User: Which surface does this nanobody cover on its target, a DUF6933 domain-containing protein from Paenibacillus?

Target: MEPARKRFKLLVIHKRYLKPTRMKGLTHMLLIKATKDTLKDLHINPEPVLETDLFFSWHVNIFTLYRKKNYVFMNDLSRLSLTISGIRSNQANRLQEIFITNLMRYLTLEDIPEKLIEFYIKNCNEMVITKTDNRSVRSTLNEIMMIMKSLEYNKDGFEDQDHRHKWNNRIIYKPIDYKEPIDVFIKELTDRYKNKG

Starting nanobody: EVQLVESGGGVVQPGGSLRLSCAASGSISSLNNMAWYRQAPGKQRELVALIYVVGSTDSADSVKGRFTISRVNAKDTVYLQMNSLRPEDTALYYCYMKQFVGLNVLYYWGQGTLVTVSS

Reply: It covers helical residues, including the target's E143, I147, W167 and R170, and loops bearing F158, I172, Y178 and E180. Numbering is sequential along each chain, with no antibody scheme. Every structure and every gain, loss or neutral effect here is computed, not measured.

User: What does G102T in CDR3 do?

Reply: Predicted binding is much weaker, with no reliable pose. The binder's G102 only grazes the target's H163, so threonine may crowd that spot or restrict the loop's backbone.

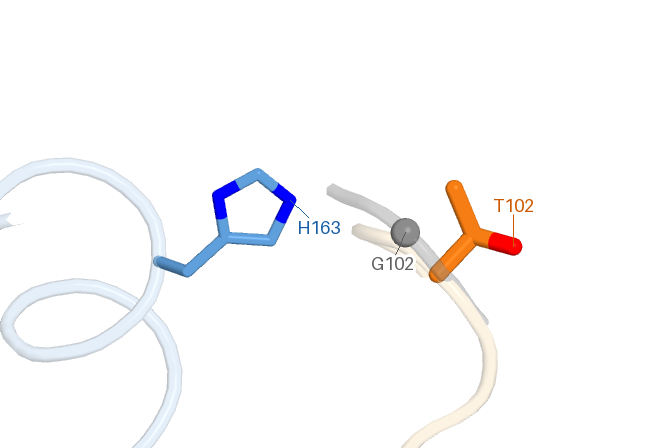
G102T near the target's H163, with the old side chain gray, the new one orange and target residues blue. Here and below, any dashes link polar atoms that lie close in one sampled model; the text counts only contacts that most of the models share.

User: And Y52R in CDR2 with F100Y in CDR3?

Reply: The pair is expected to reduce affinity sharply, and its placement is uncertain. In the parent, the best design so far, Y52 hydrogen-bonds to the target's E143 and I172 backbone, while F100 rests on W167 and R170. Either swap could be responsible.

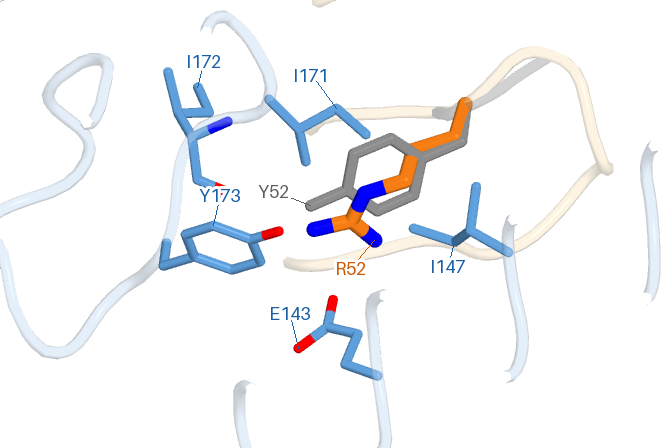
Y52R, overlaid on the parent's pose, with the target's E143, I147, I171 and I172.

User: What about Y96L with L103N, both in CDR3?

Reply: They are predicted to destabilize the complex greatly, leaving no dependable pose. Y96 hardly reaches the target's E180, whereas L103 lies against D162, H163 and K166. Polar asparagine may forfeit that packing, though neither swap is isolated.

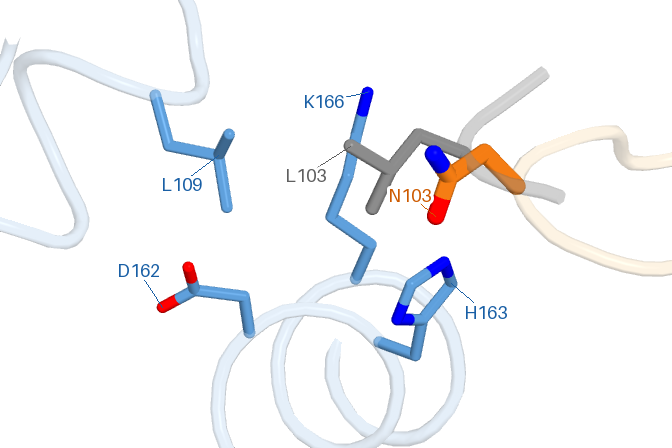
L103N beside the target's D162, H163 and K166.

User: How does V53L in CDR2 fare?

Reply: Predicted binding is far weaker, and the docking is unsure. V53 sits against the target's W167, where there may be little room for a longer side chain.

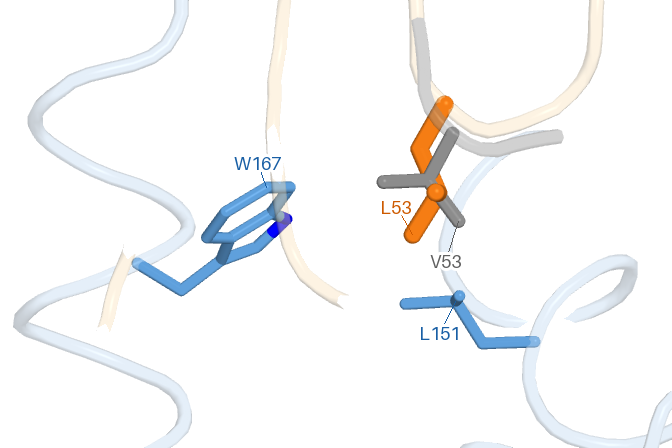
V53L with the target's L151 and W167.

User: And V53A with F100W?

Reply: This mutant is expected to reduce affinity greatly, with no trustworthy pose. Both parent residues touch the target's W167, so shrinking one and enlarging the other may spoil the fit around that ring.

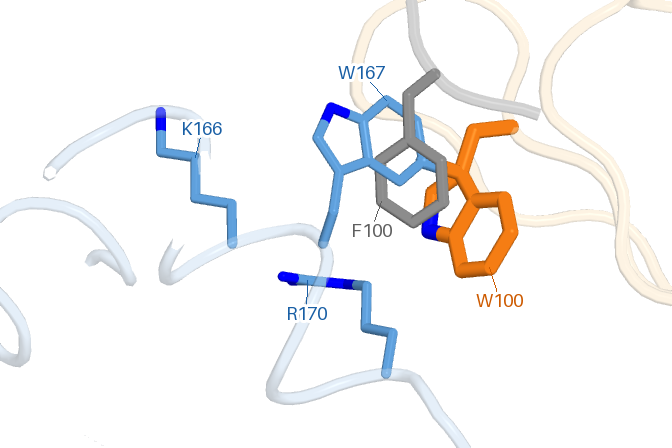
F100W with the target's K166, W167 and R170.

User: What happens with Y107L in CDR3?

Reply: It is predicted to destabilize the complex severely, and no clear pose emerges. Y107 hydrogen-bonds to the target's R170, and leucine has no polar group to offer this charged patch.

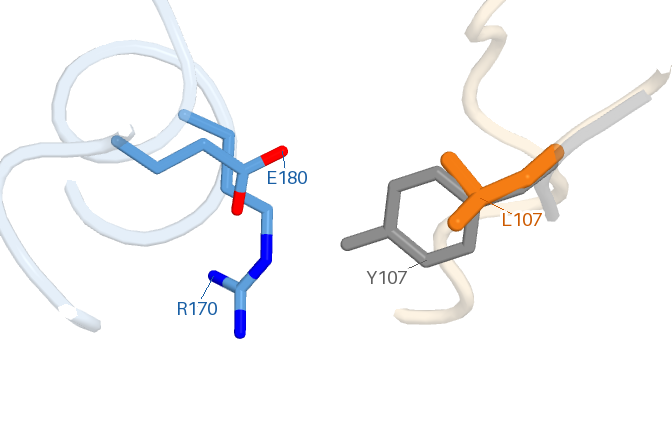
Y107L near the target's R170 and E180.

User: And Y52S?

Reply: Predicted binding is much weaker, with an unreliable pose. Serine keeps a hydroxyl but is probably too short to reach the target's E143 and I172 or cover I147 and I171 as tyrosine does.

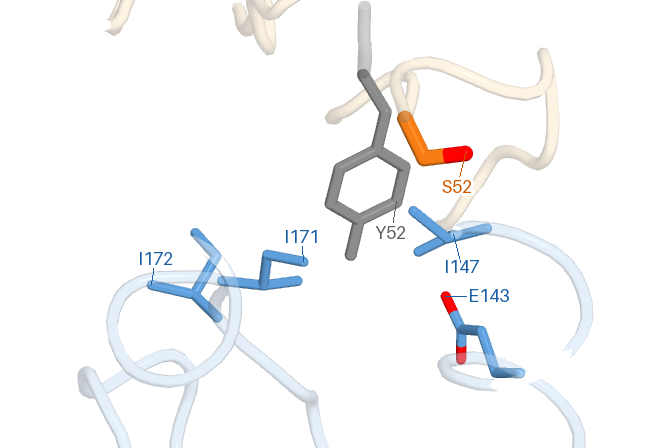
Y52S with the target's E143, I147, I171 and I172.

User: What about G102D with L103G?

Reply: A large drop in affinity is expected, and the placement is doubtful. The swaps remove the leucine lying on the target's H163 and K166 and add an acid near D162; either might hurt.

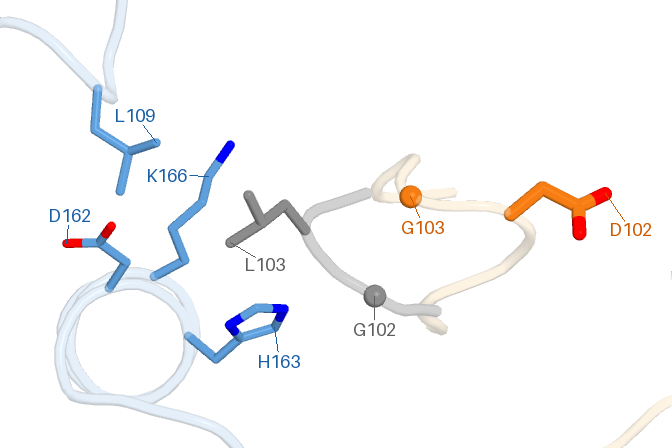
L103G and G102D, overlaid on the parent's pose, near the target's D162, H163 and K166.

User: And G102D with L103E?

Reply: These are predicted to destabilize the complex heavily, again without a credible pose. Two acids near the target's D162 could be repelled, but every mutant replacing G102 so far fares badly, so losing glycine may suffice.

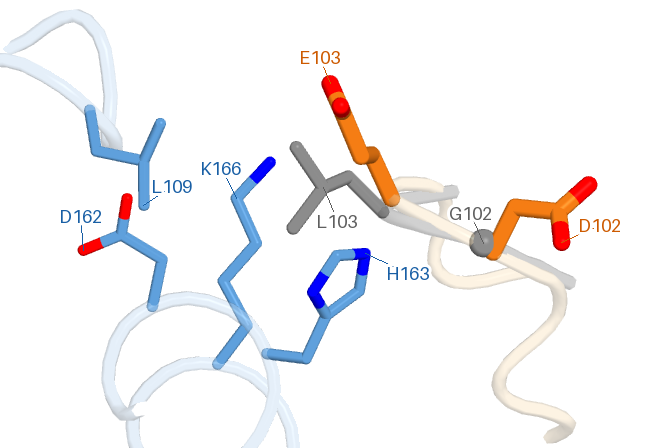
L103E and G102D near the target's D162, H163 and K166.

User: What does Y52R do alone?

Reply: Predicted binding is stronger, and this becomes the parent. Arginine turns the hydrogen bond with the target's E143 into a salt bridge and keeps the I171 and I172 contacts, though not I147. The binder's L50 and D58 gain contacts with Y178, while its L47 leaves I172 and Y107 loses its bond to R170. A long, positive side chain seems to suit this site, which implicates F100Y in the earlier pair.

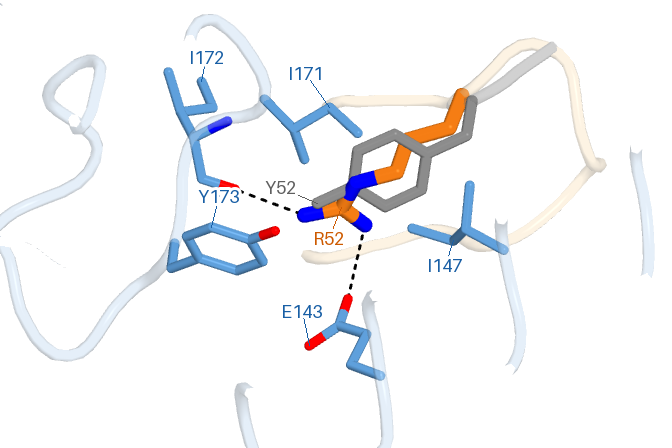
Y52R with the target's E143, I147, I171 and I172.

User: How about K98L in CDR3?

Reply: It is expected to enhance affinity and is carried forward. Lysine's salt bridge to the target's E180 and hydrogen bond to the R170 backbone give way to leucine packing against R170. The binder's Y107 regains its bond to R170 as F100 slips off it, and L31 reaches D156. Burying lysine beside an arginine may cost more than its bonds repay.

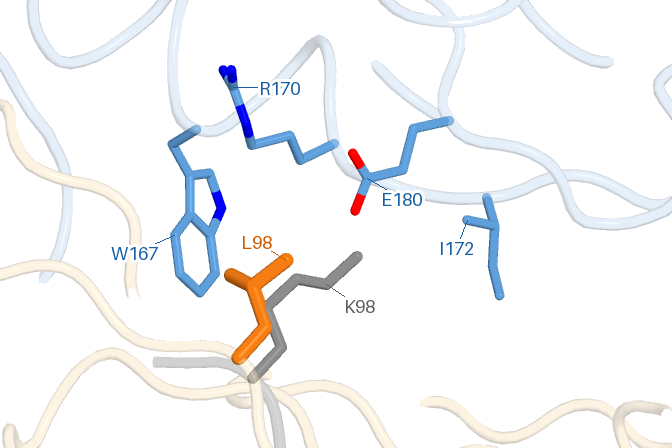
K98L with the target's W167, R170, I172 and E180.

User: And S59D in CDR2?

Reply: Predicted binding is weaker, so serine stays. The backbone hydrogen bond to the target's Y178 persists; the binder's L50 loses Y178 and its L98 gains W167. These shifts do not clearly explain the loss.

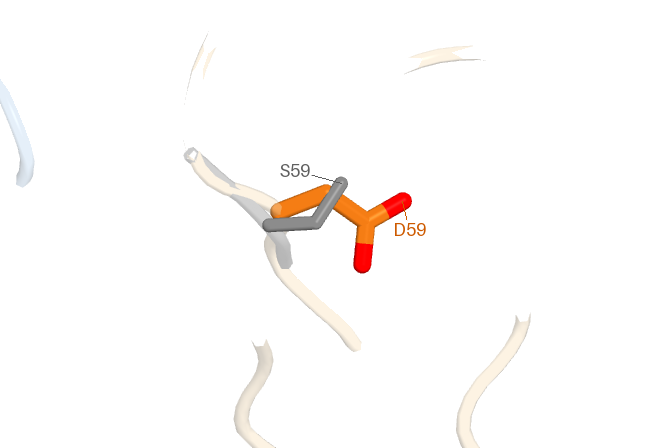
S59D, with no target residue near enough to draw.

User: What about N33D in CDR1 with Y107K?

Reply: Together they are predicted to stabilize the complex, and both join the parent. Position 33 stays against the target's W167. K107 trades tyrosine's hydrogen bonds to R170 and E180 for a salt bridge with E180, while the binder's L98 comes off R170. Restoring a charged partner for E180 plausibly helps, but the credit cannot be divided.

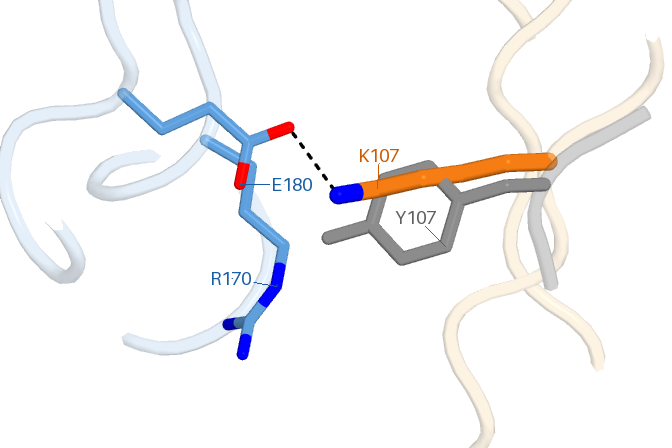
Y107K with the target's R170 and E180.

User: And L31I in CDR1 with L103R?

Reply: This mutant is expected to enhance affinity and becomes the parent. L31 touches the target's D156 and F158; I31 adds L151, N154 and W167, and neighboring S30 gains hydrogen bonds to N154 and D156. R103 keeps H163 but gives up D162 and K166 for a salt bridge with E159. The binder's V53, V54 and F100 lose some packing. Better pocket filling and charge pairing could both contribute.

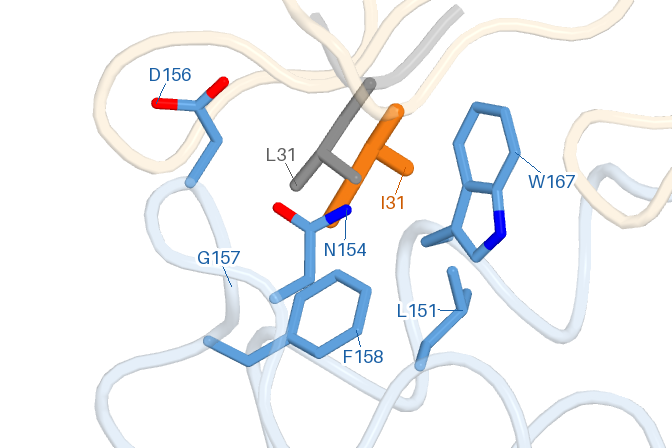
L31I with the target's L151, N154, D156, F158 and W167.

User: What about D33Y with L50M in CDR2?

Reply: They are predicted to destabilize the complex greatly and are dropped. Y33 leaves the target's W167 and bonds to the R170 backbone, while M50 keeps I172 but loses Y178. The binder's S30 and I31 lose N154, suggesting that CDR1 shifts, though neither swap is isolated.

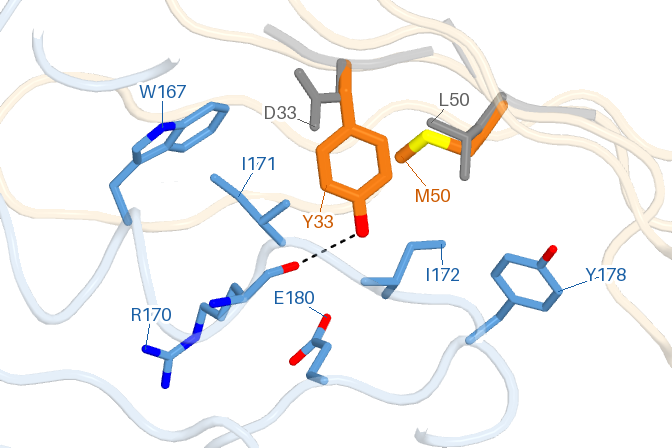
D33Y and L50M near the target's W167, R170, I172 and Y178.

User: How does I31H fare?

Reply: Predicted binding is far weaker. Histidine bonds to the target's D156 backbone and still touches F158, but loses L151, N154 and W167, and the binder's S30 loses its hydrogen bonds. A flat, polar ring seems ill suited to this largely hydrophobic pocket.

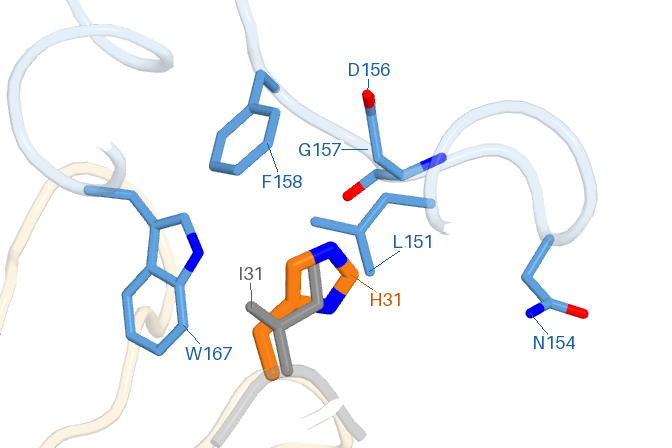
I31H with the target's L151, N154, D156, F158 and W167.

User: And I31V?

Reply: It is expected to reduce affinity sharply. Valine reaches only the target's F158 and W167, the binder's S30 loses its backbone bond to D156, and R103 switches from E159 to D160. One carbon fewer apparently underfills the pocket.

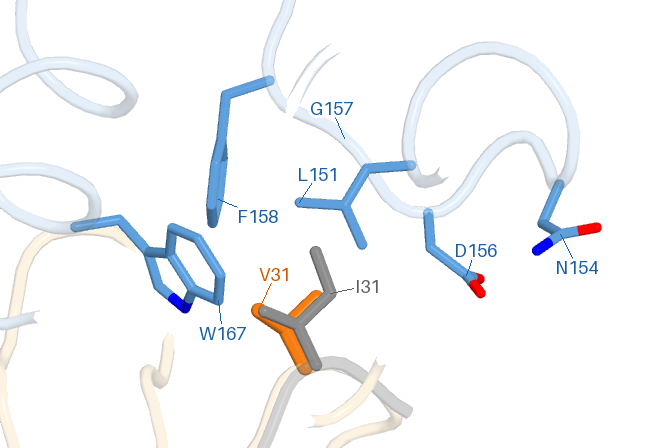
I31V with the target's L151, N154, D156, F158 and W167.

User: Which design is best overall?

Reply: The one carrying L31I, N33D, Y52R, K98L, L103R and Y107K. Its predicted binding is much stronger than the start's, and its modelled interface is confident.

Final nanobody: EVQLVESGGGVVQPGGSLRLSCAASGSISSINDMAWYRQAPGKQRELVALIRVVGSTDSADSVKGRFTISRVNAKDTVYLQMNSLRPEDTALYYCYMLQFVGRNVLKYWGQGTLVTVSS

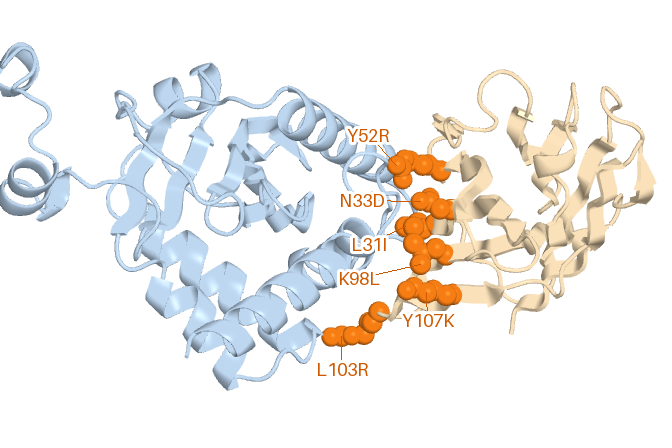
The final complex, with the target pale blue, the binder pale orange and the changed side chains as orange spheres.

User: What does this target want from a binder?

Reply: The predictions favor a snug hydrophobic center around the target's L151, F158 and W167: isoleucine at binder position 31, valine at 53, leucine at 98 and phenylalanine at 100. Around it, they favor long, positive side chains at 52, 103 and 107, pairing with the target's E143, E159 and E180. The binder's S30 bonds to N154 and D156, and its L47 and L50 cover I172 and Y178.

They disfavor replacing the binder's G102, valine or histidine at 31, leucine at 53 or 107, serine at 52 and aspartate at 59. Larger rings at 33 or 100 also look risky, though that evidence comes from paired swaps.